# Designing a minibinder for a Hyphomicrobiales outer membrane lipoprotein

The target is an outer membrane lipoprotein from Hyphomicrobiales, possibly a single domain of it: MRTVRLLAASAALATLAGCQMAGPGSGPVVRAPSGVEGDWVGTDGVAVSRFSNGAFETYARDTGNKLAQGSYTMRDSRTIDITLTSLIRQTTSSVACSMATPSQLNCTSSTGNQFVLVRRSGVS

Starting minibinder: QPLTLDEFEARFGRRFMEYARRNGVSPEEARRLFRRIYRLYAASQEASEEFDFEDAKLYFRYLRAQQ

A model of the two together, with the target as the first chain:
């Protein structure tokens, strides 16, 4: 009675090959956009800046009131040029931002004002 | 660089409370609006030396129109 126990070898062969072909690419589920699109907040958390489809908008976080609107372009993969108009003061200004990390922008306005935006984590 | 809250209050606080009072706003609501104006000012990326009381009145009117 020679009940061949081939089960171990056969099962290992089929599953390993399948996993290998999918395994290396299973990866970057945590791929946040490396670009600028999405919501960002100043370090005090008072306003939300939104980059979407070339549009730039700023909202008061507490009320949702729009504070400013404009547009942005990517000068290169890490440098963003923004033109915006304050809806309260009716002034138009320029801001240049550098992406220091995927979650941090270092920004300078045309008047020399410097500020930091951090990517908003966990929407509510 | 924006003013600190203390500097902002020292520069604008008295005039703002008077302005709010003349516009029928209670002192308690005026204080809440003033602090909210400060937060929006500080977040707006506008230079502190260029912000004046005419701007504070614009912020006051804007916030009241949103209510």

Every structure and outcome here is a computational prediction, not a measurement.

## The binder's loop

Problem: The starting design has no reliable placement on the target, so its loop residue Q45 has no assignable contacts. What is the predicted consequence of Q45P for binding?

Solution: Improvement, and a large one. P45 rests against target L84 and F115 and makes a backbone hydrogen bond to S109. Proline's rigid ring probably shapes the loop while supplying a nonpolar surface. This mutant becomes the running best.

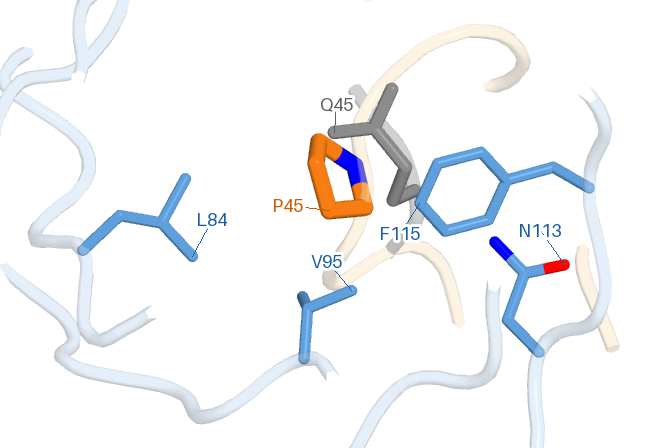
Q45P near target L84, V95, N113 and F115, with the old side chain gray, the new one orange and target residues blue. The close-ups each come from a single predicted structure, whose polar contacts are dashed; the text follows the consensus of the predictions, so the two can differ.

Problem: Binder E46 hydrogen-bonds to target S86. True or false: E46A is predicted to outperform the running best.

Solution: False, it falls far behind. No dependable complex emerges, suggesting that the loop needs a polar or acidic group here.

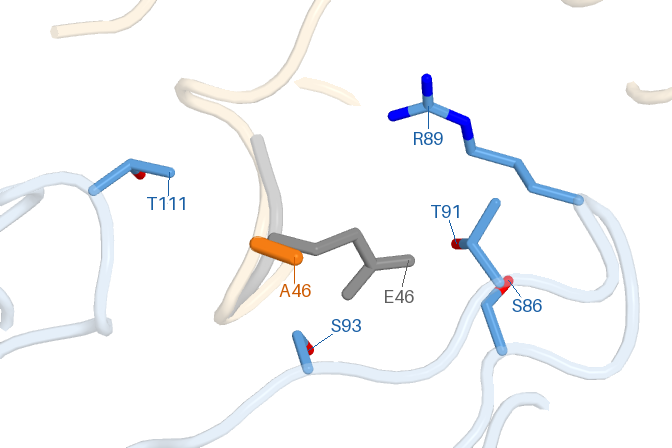
E46A near target S86, R89, T91, S93 and T111.

Problem: Binder S44 has a backbone hydrogen bond with target N113. Does S44Q hurt or help modelled binding?

Solution: It hurts. Q44 only grazes target L67, A68 and S86, while binder R39 loses target V46 and binder P45 loses target L84. The longer side chain may displace the loop.

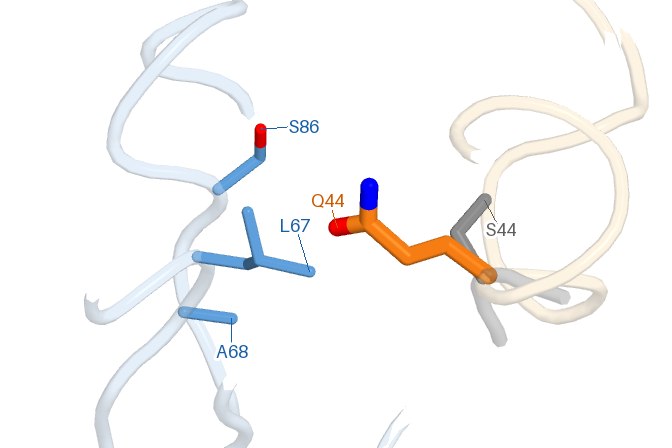
S44Q near target L67, A68 and S86.

Problem: S44N replaces that same serine, the partner of target N113. What affinity change is expected?

Solution: A large decrease. The binder no longer docks convincingly. Since both amides do worse than serine, the position probably needs a small residue.

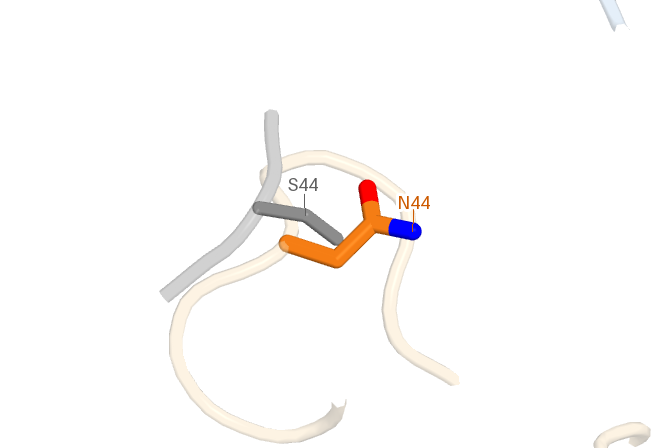
S44N, with no target residue near enough to draw.

## The loop and its flanking helices

Problem: Binder Q66, in helix 3, lies against target N65. What verdict describes the predicted effect of Q66N?

Solution: Improvement. N66 makes a backbone hydrogen bond with target N65, although binder P45 loses its packing with target L84. The shorter amide may fit this edge better. Q66N joins the running best.

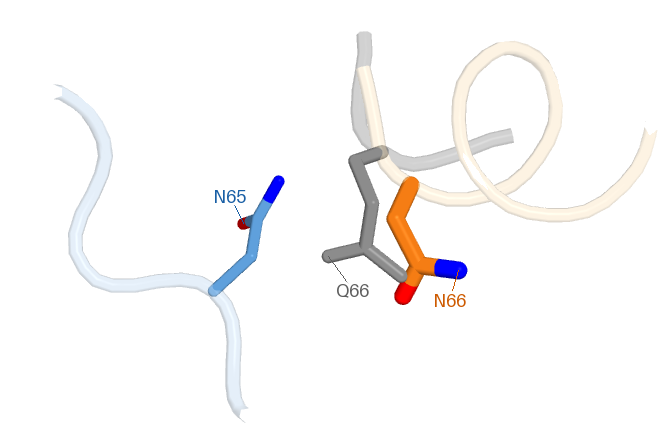
Q66N beside target N65.

Problem: Binder E46 now just brushes target S86, R89, S93 and T111. True or false: E46D is predicted to beat the running best.

Solution: False, they tie, and glutamate stays. D46 forms a salt bridge with target R89 and a backbone hydrogen bond to T111. Given alanine's result, the acid seems to matter more than its reach.

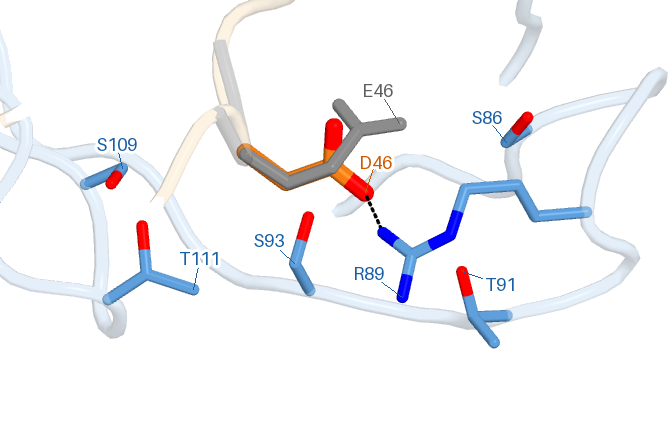
E46D near target S86, R89 and T111.

Problem: Binder R36, in helix 2, forms a salt bridge with target D62 and a hydrogen bond to T63. Does R36E hurt or help computed binding?

Solution: Neither. E36 puts a negative charge near target D62, but binder R39 takes over the salt bridge, which may offset the repulsion.

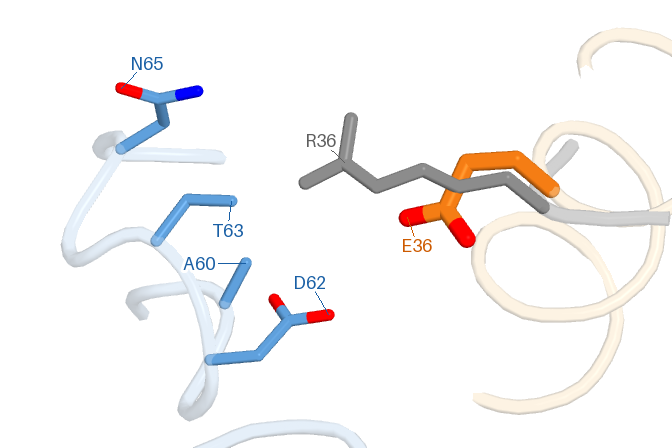
R36E near target A60, D62, T63 and N65.

Problem: Binder L40, also in helix 2, sits against target L67. What affinity change is expected from L40W?

Solution: A steep decrease. The mutant has no trustworthy placement, perhaps because tryptophan's broad double ring cannot fit here.

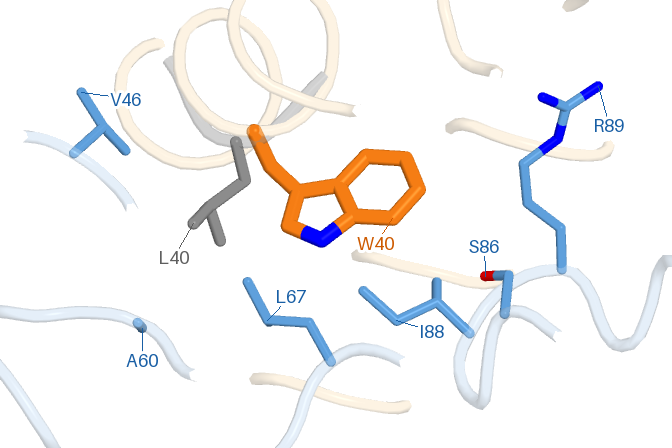
L40W laid onto the earlier design's pose, near target V46, A60, L67 and I88.

Problem: Binder A47, in the loop, lightly touches target T111 and N113. What does A47S mean for predicted binding?

Solution: Decline, and a large one. S47 hydrogen-bonds to target N113, and binder E50 gains a backbone bond with target R89. However, the hydrogen bonds from binder R36 to target T63 and binder P45 to target S109 disappear. The new bonds may pull the loop out of a better arrangement.

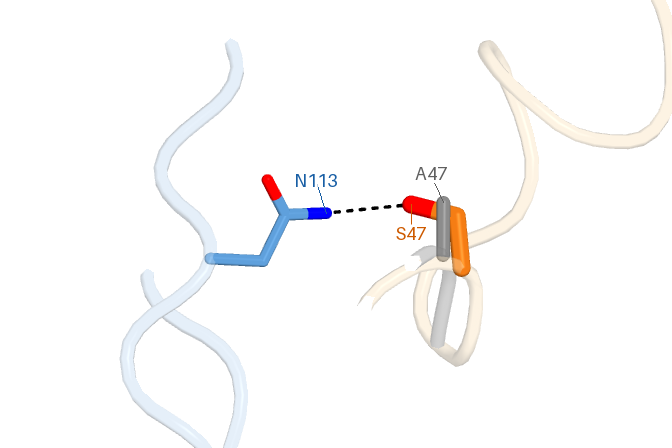
A47S beside target N113.

## The face of helix 3

Problem: Binder Y62 hydrogen-bonds to the backbone of target K66 and leans on L87 and I88. True or false: Y62F is predicted to outperform the running best.

Solution: True. F62 nestles against target L67 and I88. Losing the hydroxyl probably frees the ring to settle on these nonpolar side chains. Y62F is carried forward.

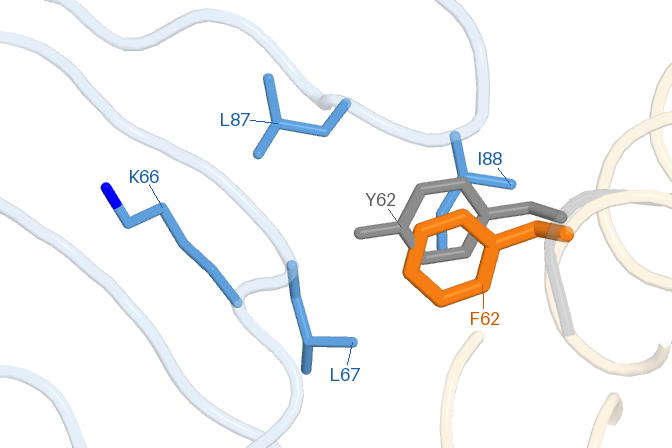
Y62F near target K66, L67, L87 and I88.

Problem: Binder D55 lies against target R89 and forms a salt bridge with it. Does D55S hurt or help modelled binding?

Solution: Neither. S55 hydrogen-bonds to that arginine, while binder P45 and F51 gain packing with target V95 and R89, respectively. Together these may replace the salt bridge.

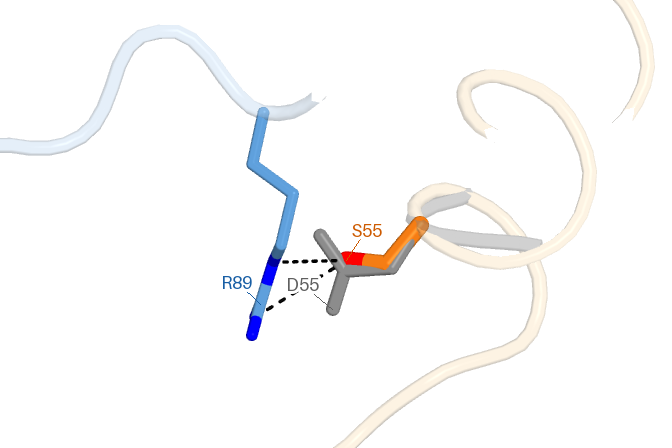
D55S beside target R89.

Problem: Binder L58 contacts target I88 and R89. How is L58T expected to change affinity?

Solution: Hardly at all. T58 keeps only target I88, and binder D55 also stops packing against target R89, so some packing around that arginine appears dispensable.

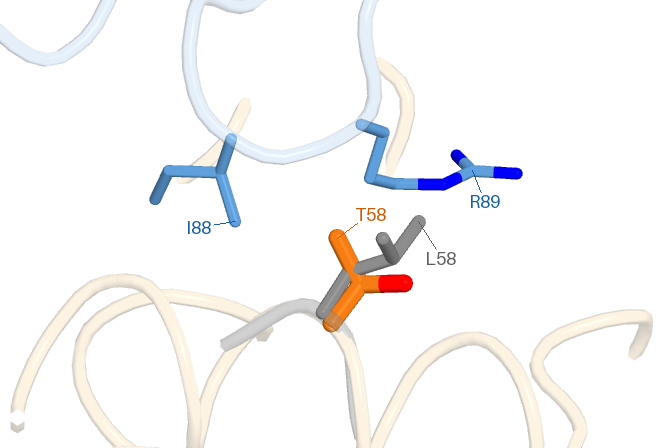
L58T near target I88 and R89.

Problem: Binder F62 rests on target L67 and I88. Which word sums up the predicted consequence of F62Q?

Solution: Decline, by a wide margin. Q62 retains only target I88. Binder A47 gains packing with binder A43 and a backbone bond to target N113, but binder R39, S44 and P45 lose their respective links to target V46, N113 and S109. The aromatic ring seems to steady the whole interface.

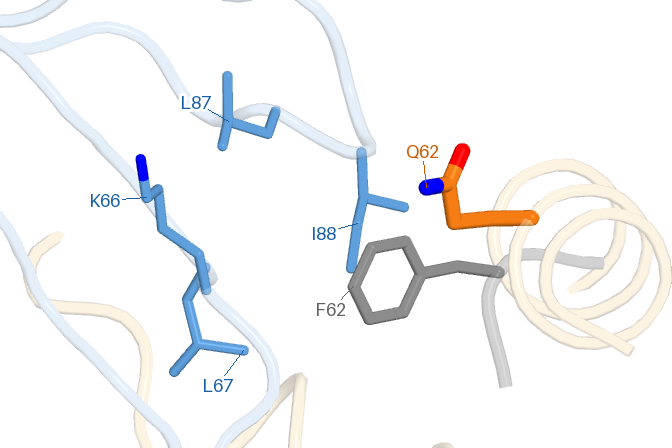
F62Q near target K66, L67, L87 and I88.

## Helix 2 and the tip of helix 3

Problem: Binder L40 still contacts target L67. True or false: L40Y is predicted to bind better than the running best.

Solution: False, they tie, and leucine stays. Y40 lies against target V46, A60 and L67 and hydrogen-bonds to D62 and T63. Binder P45 picks up target V95, and binder Q1 and A47 replace S44 in backbone bonds with target N113. The hydroxyl's bonds may make a ring tolerable here, but the extra contacts bring no net gain.

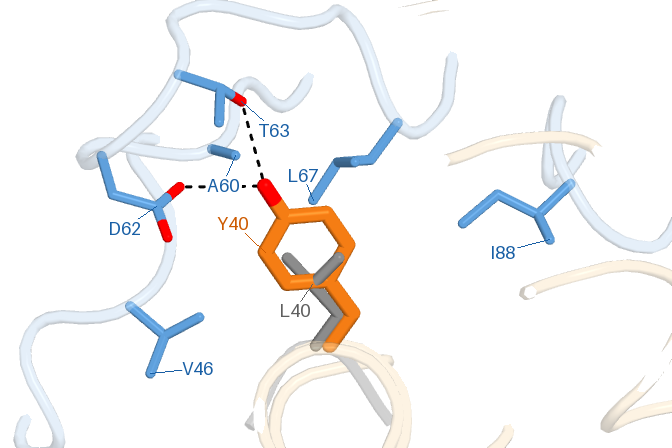
L40Y near target V46, A60, D62, T63 and L67.

Problem: L40I replaces the same leucine beside target L67 with its isomer. Does it hurt or help predicted binding?

Solution: It hurts. I40 still meets target L67, and binder P45 and N66 gain packing with target V95 and N65, respectively. The contacts do not explain the loss, though isoleucine's branching near the backbone may suit the helix less well.

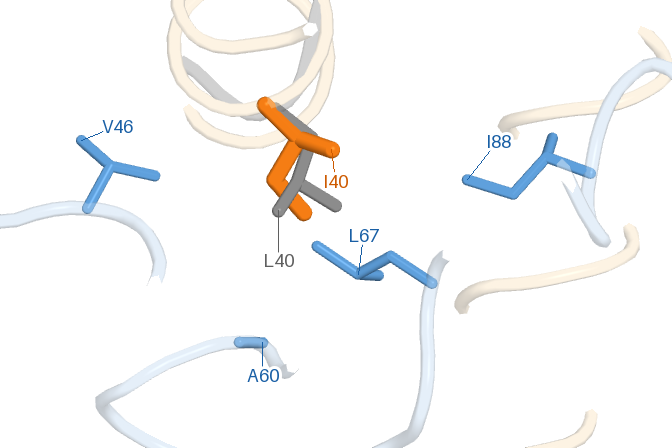
L40I near target V46, A60, L67 and I88.

Problem: Binder R36 holds its salt bridge to target D62. What affinity change is expected from R36N?

Solution: None to speak of. N36 finds no lasting partner on the target, but binder R39 again pairs with target D62, apparently compensating.

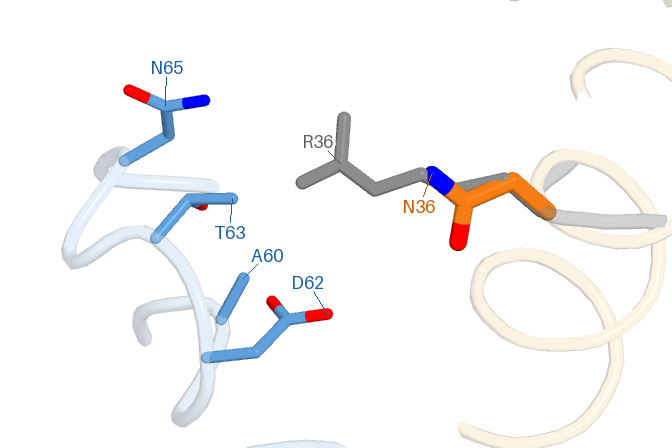
R36N near target A60, D62, T63 and N65.

Problem: Binder N66 now only skims target N65. What is the predicted effect of N66S?

Solution: None. S66 touches that residue just as lightly, suggesting that either short polar side chain serves.

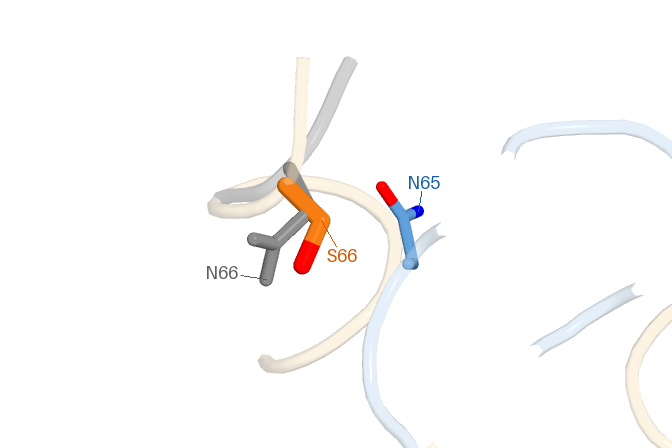
N66S beside target N65.

Problem: L40R replaces the binder leucine that rests on target L67. True or false: this mutant is predicted to outperform the running best.

Solution: False, it does far worse. No reliable complex is found, plausibly because a long, charged side chain is a poor match for this largely nonpolar patch.

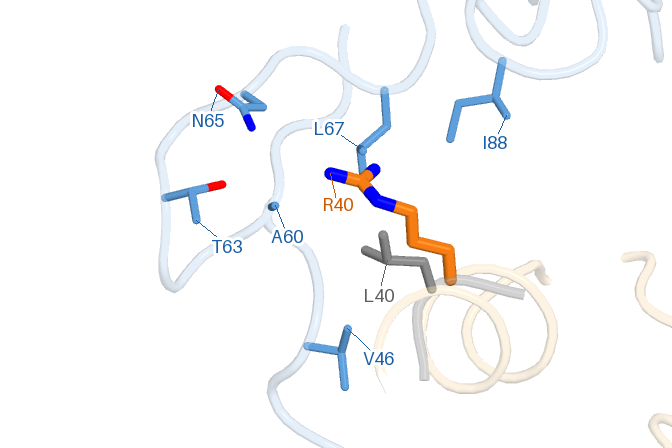
L40R laid onto the earlier design's pose, near target V46, A60, L67 and I88.

## The whole interface

The best design carries the substitutions Q45P, Y62F and Q66N. Its interface is modelled with confidence, and it is predicted to bind far better than the start.

Final sequence: QPLTLDEFEARFGRRFMEYARRNGVSPEEARRLFRRIYRLYAASPEASEEFDFEDAKLYFRFLRANQ

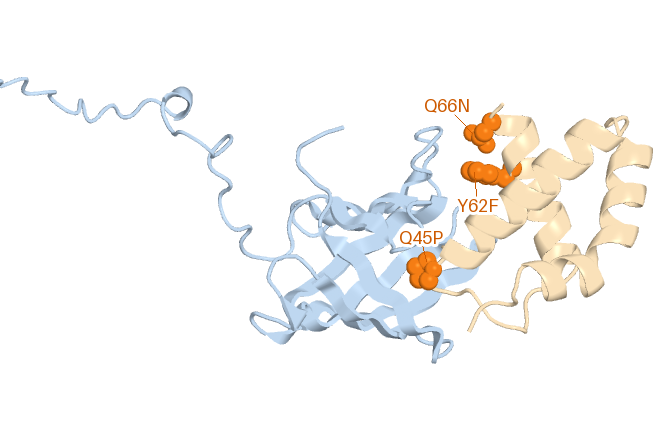
The final complex, with the target pale blue, the binder pale orange and side chains that differ from the start as orange spheres.

What does this target want? In the binder's loop, the predictions favor proline at 45, set against target F115 with backbone bonds to S109 and N113. Around it they prefer a small serine at 44, an acid at 46 near target R89, and alanine at 47.

On the helices, they favor phenylalanine at 62 against target L67 and I88, leucine or tyrosine at 40 against target L67, and a short polar residue at 66. Binder R39 and A43 cover target V46, while binder L58 and Y59 cover target I88 and R89, though of these only position 58 is tested. Binder positions 36, 55 and 58 each tolerate the substitutions tried.

The predictions argue against amides at binder position 44, alanine at 46, serine at 47, glutamine at 62, and tryptophan, isoleucine or arginine at 40.